# Designing a minibinder against bacterial ferredoxin

Target, a bacterial ferredoxin: MADKTKRLPDNVAGKYYVDEGCIGCNLCVNTAPTVFAMNADEKAYVKKQPEPGELQDVQAALESCPVSAIGDDGT

Starting binder: SEEEEEAEIEEAIKGMDEEDLLEMLKATKGAGEEIIKMADEGKISDEELKAAKKDLRIVTKAILKVLQRIKAEKAASG

Backbone model:
């Protein structure tokens, strides 16, 4: 489970976030490209909190992350 | 380099179908979960954890590239 006390600084504030455990594999950006982006350090971050129509893709990204670096307890 | 390792894996798996690639991705997540568990239990060093994360990143990126190519080929074929 991701740790909200270690969330990356690039995340837009909100329920969803990427923590420091991110390995830079691009899986979440490819799964939910409207929500996640890669920063200059090759880490994913939440660029926009999801709209209701985007939640299925975000949940799929959260569940598929190989190191479980995506959390949903950020608020 | 990571780019060279990624390209080598991509070449090795490029002939796999979507079902097999999705199964590999699932196996990669299971390996990642085990590595994180071992690190939390103090069973592997920080250096070993870093190396394992690098391997997970490389394998996952290669799988994604082949999956994206298959998806693009299916969309183009109509």

All structures and outcomes here are computed predictions, not measurements.

Design 1. The binder swap L64→F seems to hurt predicted binding. L64, on helix 3, rests against the target's N26 and L27, and with phenylalanine there the binder cannot be placed reliably. Both side chains are hydrophobic, so the likely problem is shape: a rigid ring may not fit where leucine does.

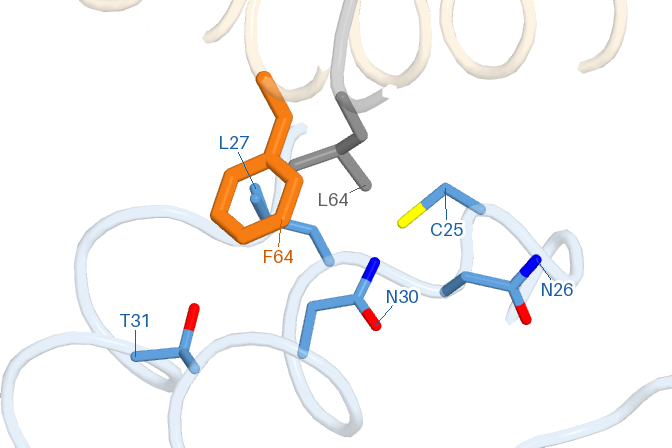
L64→F near target N26, L27 and N30, with the old side chain gray, the new one orange and target residues blue. Here and below, any dashes link polar atoms that lie close in one sampled model; a bond that most other predictions lack is treated as absent in the text.

Design 2. Combining L25→F, I36→V, K61→V and L64→H gives a predicted loss of affinity against the starting binder. Beforehand, binder L25 grazes target L27, I36 meets target V67, K61 meets target C25, and L64 covers target N26 and L27. Afterwards there is no dependable model of the complex, and no single swap can be blamed.

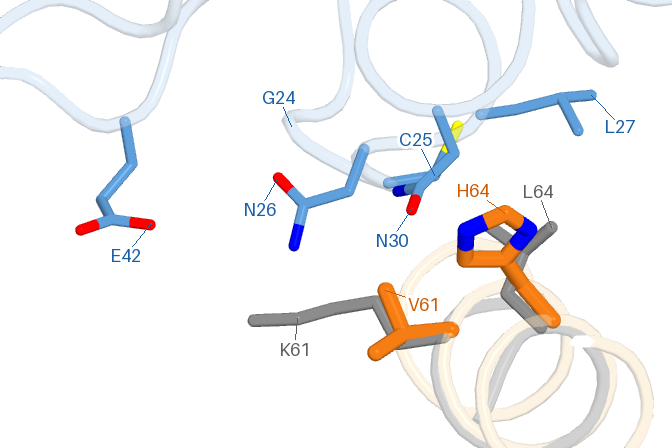
L64→H and K61→V, laid onto the earlier design's pose, near target C25, N26 and L27.

Design 3. With R57→T, the binder is predicted to bind less readily. R57, on helix 3, lies along the target's I23 and G24 and hydrogen-bonds to the I23 backbone. Threonine is probably too short to reach that loop, and the binder's position becomes uncertain.

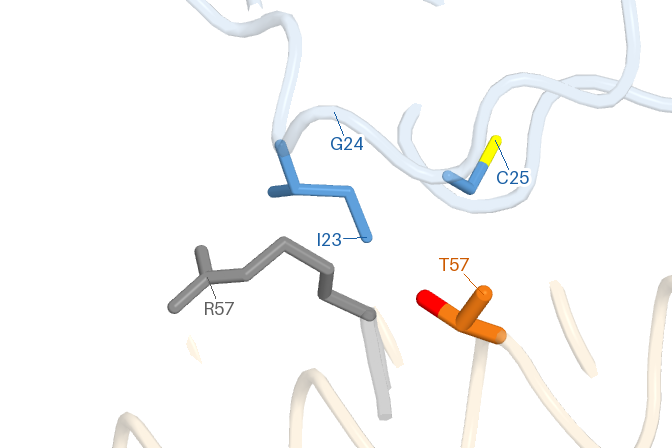
R57→T near target I23, G24 and C25.

Design 4. When G32→W is modeled, the complex is destabilized. G32, on helix 2, only brushes the target's P66, and the tryptophan variant finds no convincing placement. A glycine with little contact can look like spare room, but the surfaces here may be too close for so large a ring.

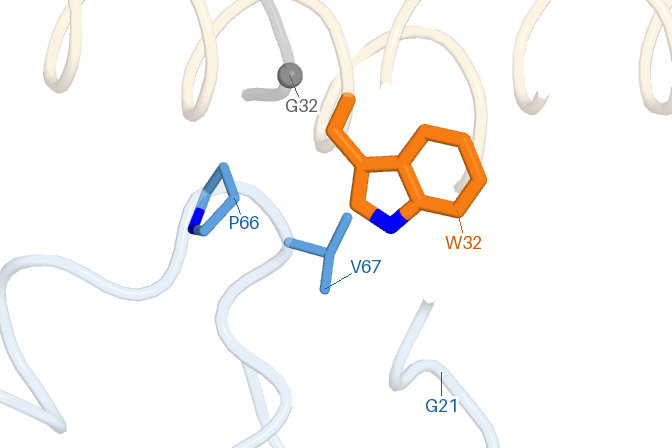
G32→W near target G21, P66 and V67.

Design 5. Together, D20→E, A51→R, Q68→N and S77→A seem not to matter for predicted binding. Binder positions 20, 51 and 77 make no lasting target contact, while the shorter amide at 68 keeps the hydrogen bond to target N30. Binder T60 picks up target L27 and binder L64 picks up target N30, without net benefit. The starting binder remains the best design so far.

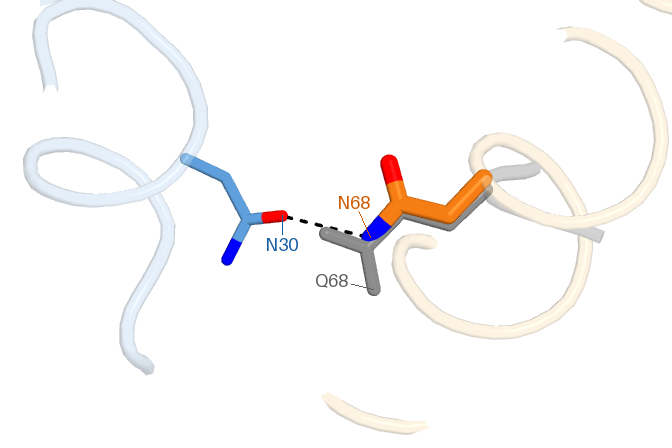
Q68→N near target N30.

Design 6. T60→V brings a predicted gain in affinity. Valine resembles threonine with a methyl in place of the hydroxyl, and it keeps this helix 3 position against the target's C25. Elsewhere, binder L25 now settles against target L27, and binder L56 against target I23 and P66. Removing a polar group plausibly lets this hydrophobic patch close more snugly. This becomes the best design so far.

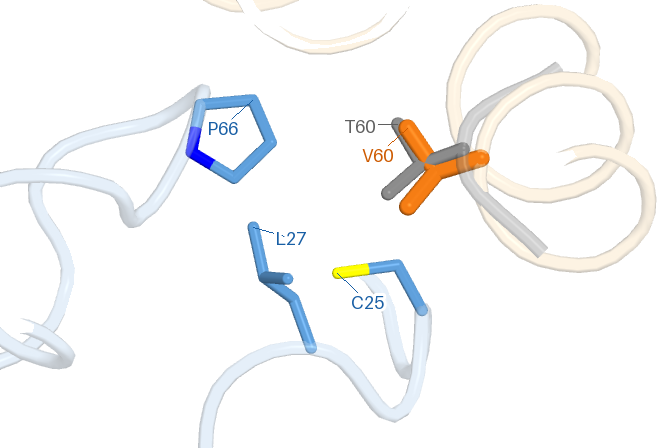
T60→V near target C25, L27 and P66.

Design 7. Carrying L22→N, the binder is expected to bind as before. Neither side chain at this helix 2 position touches the target consistently, which may be why a polar replacement is tolerated. The swap is not kept.

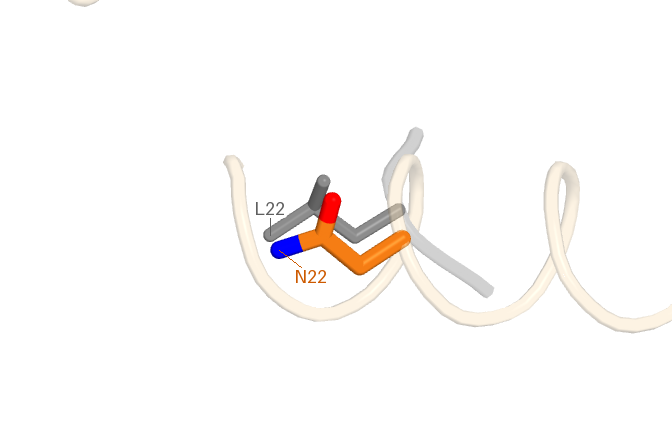
L22→N, with no target residue close enough to draw.

Design 8. When G32→M, R57→N, K61→N and L64→W are modeled, the complex is strongly destabilized. The original residues reach the target's P66 (lightly), I23 through L27, and N30, whereas the variant has no trustworthy bound arrangement. Added bulk at binder positions 32 and 64 and a shorter side chain at 57 echo earlier losses, though their effects cannot be separated here.

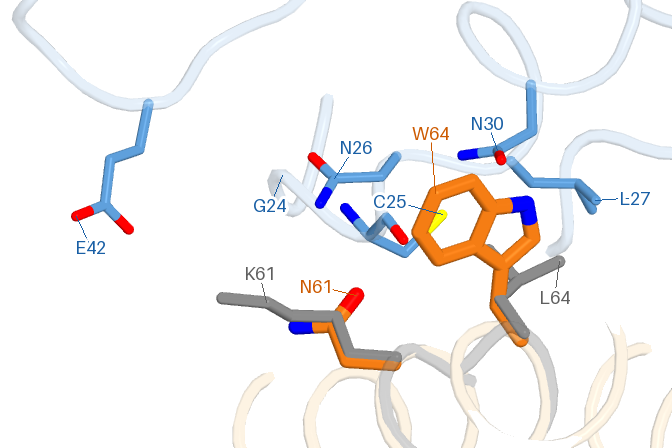
L64→W and K61→N, laid onto the earlier design's pose, near target C25, N26, L27 and N30.

Design 9. The set E3→S, D20→E, I36→L and Q68→H seems to help predicted binding. Binder positions 3 and 20 stay out of regular contact. On helix 2, L36 meets target V67 as isoleucine did, while on helix 3, H68 gives up the hydrogen bond to target N30. Leucine may suit the target's valine better, but the contacts do not explain the gain and no swap is isolated. All four carry forward.

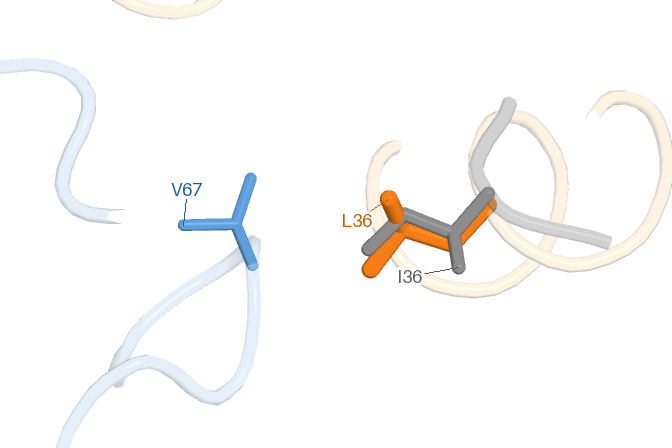
I36→L near target V67.

Design 10. The combination L36→I, V59→T, V60→T and H68→N gives a predicted loss of affinity. Binder I36 still meets target V67, position 59 remains out of contact, and N68 restores the hydrogen bond to target N30. Binder T60 touches target L27 as well as C25, but binder L56 loses target I23 and P66. That undoes packing gained in design 6, making the hydroxyl at 60 a reasonable suspect, though unproven among four swaps.

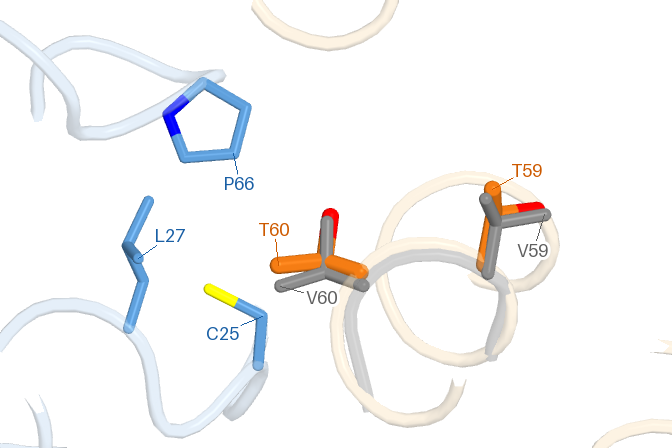
V60→T and V59→T near target C25, L27 and P66.

Design 11. With K29→T, L36→Y, K53→H and R57→H, the binder is predicted to bind far less readily. K29, on helix 2, hydrogen-bonds to target S68 and to the backbone of target E63 and C65, a job suited to lysine's long reach and terminal amine. Binder L36 covers target V67, while K53 and R57 hold target I23. The variant cannot be docked with confidence, perhaps because polar anchors on both helices are replaced at once.

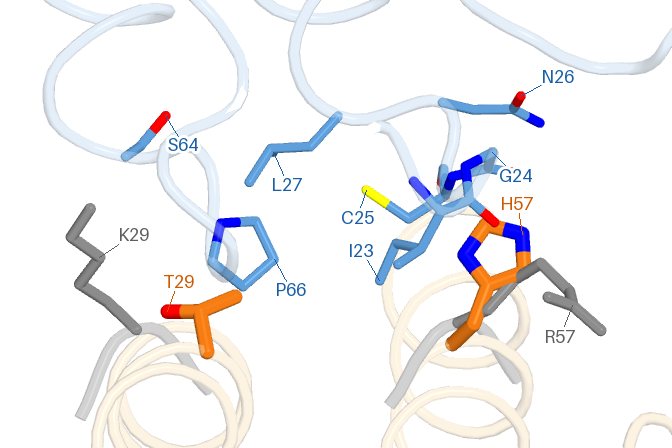
K29→T and R57→H, laid onto the earlier design's pose, near target I23, G24, S64 and P66.

Design 12. When H68→N is modeled alone, the complex is stabilized. Histidine has no steady partner, whereas asparagine lightly touches the target's N30. A small amide may pair more easily with that residue's own amide, although the contact here is faint. The swap is kept. Notice that it was also part of design 10: a losing group can hide a useful change.

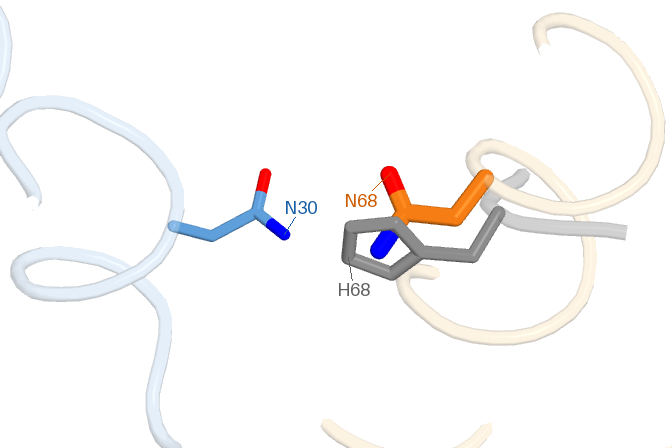
H68→N near target N30.

Design 13. L49→D seems to help predicted binding. Neither residue at this helix 3 position has a persistent target contact, so the contacts offer no explanation. Aspartate is often favorable near the start of a helix and might steady the binder itself, but that is conjecture. D49 joins the best design so far.

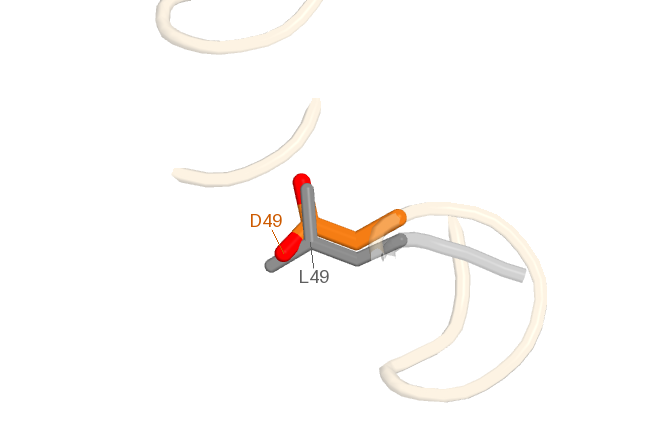
L49→D, with no target residue near enough to show.

Design 14. G15→D leaves predicted affinity about level. The position lies in a binder loop and engages the target neither as glycine nor as aspartate, so the added charge presumably has little to act on. Glycine stays.

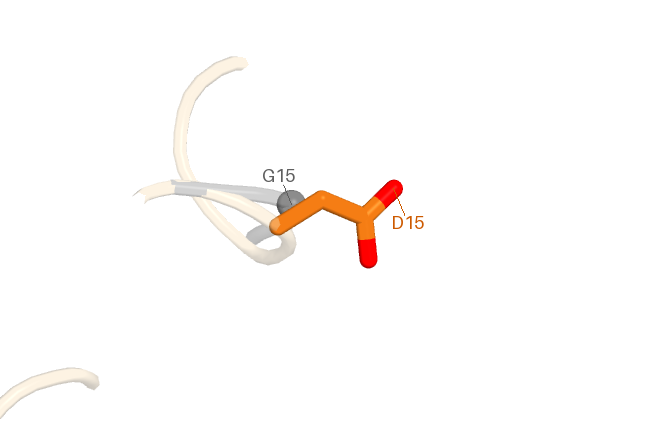
G15→D, with no target residue within drawing range.

Design 15. Given E23→L, the binder is expected to bind much as before. This helix 2 swap trades a charge for a hydrophobic side chain, but neither finds a regular partner on the target, so leucine probably adds no buried interface. It is not carried forward.

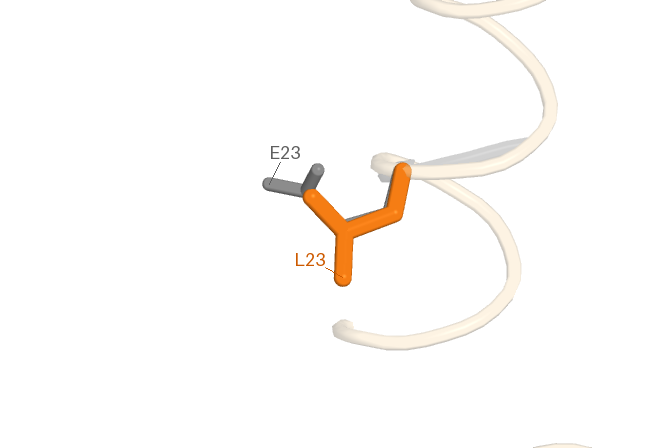
E23→L, with no target residue close enough to appear.

Design 16. When V59→T is modeled alone, the complex is essentially unaffected. Binder position 59 makes no sustained target contact with either side chain, unlike its helix 3 neighbor V60. This suggests that the loss in design 10 comes from other swaps in that group. Valine is retained.

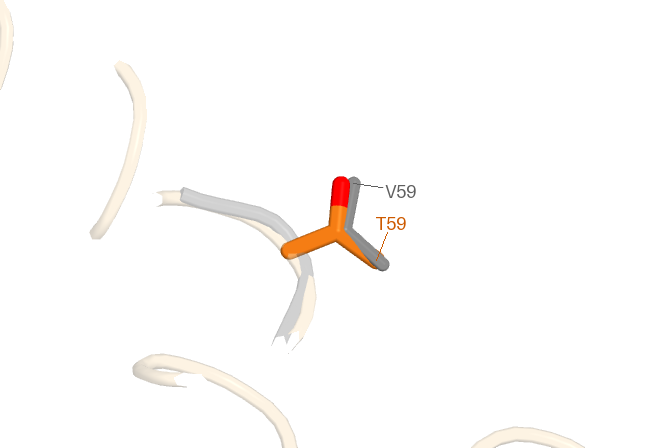
V59→T, with no target residue near enough to draw.

Design 17. R57→M seems to hurt predicted binding. Methionine preserves the packing against target I23 and G24 and adds target C25, and binder K61 gains a salt bridge to target E42. However, methionine cannot donate arginine's hydrogen bond to the target's I23 backbone. Read alongside design 3, this suggests that the bond is worth more than the added contacts. Arginine stays.

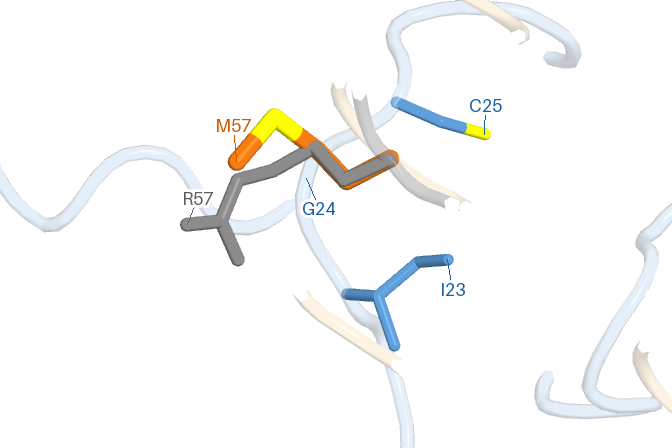
R57→M near target I23, G24 and C25.

The best design overall is design 13, which is predicted to bind far better than the start and has a confidently modeled interface. It carries E3→S, D20→E, I36→L, L49→D, T60→V and Q68→N.

Final binder: SESEEEAEIEEAIKGMDEEELLEMLKATKGAGEEILKMADEGKISDEEDKAAKKDLRIVVKAILKVLNRIKAEKAASG

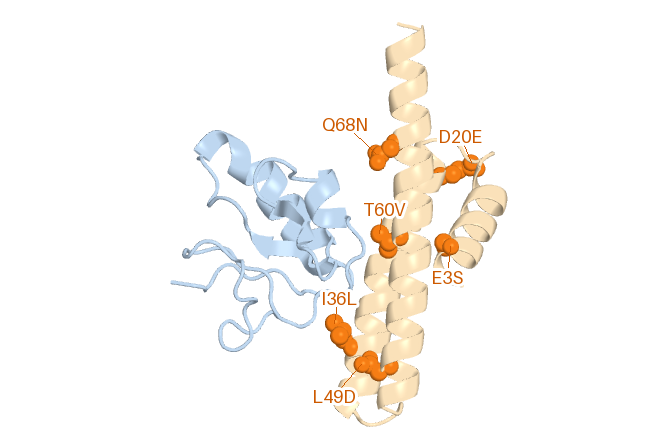
The final complex, with the target pale blue, the binder pale orange and side chains that differ from the start as orange spheres.

Against this ferredoxin, the predictions favor a closely fitted hydrophobic patch on binder helices 2 and 3. Binder V60 sits on target C25, where valine does better than its polar counterpart, threonine. Binder leucines surround it: L25 on target L27, L36 on target V67, L56 on target I23 and P66, and L64 on target N26, L27 and N30. The binder's K53 and K61 add packing against target I23 and C25, respectively.

The predictions also favor hydrogen-bond donors around that patch. The clearest case is arginine at binder position 57, reaching the target's I23 backbone. Binder K29 bonds to target E63, C65 and S68 and looks worth keeping, although it is never swapped alone. At binder position 68, asparagine is preferred to histidine, and in the final model it hydrogen-bonds to target N30.

The models argue against bulky aromatic rings at binder positions 32 and 64, a hydroxyl at 60, and replacements at 57 that give up the backbone hydrogen bond. Single swaps outside the interface mostly leave predicted binding unchanged, except for aspartate at 49, which is favored for reasons the contacts do not reveal.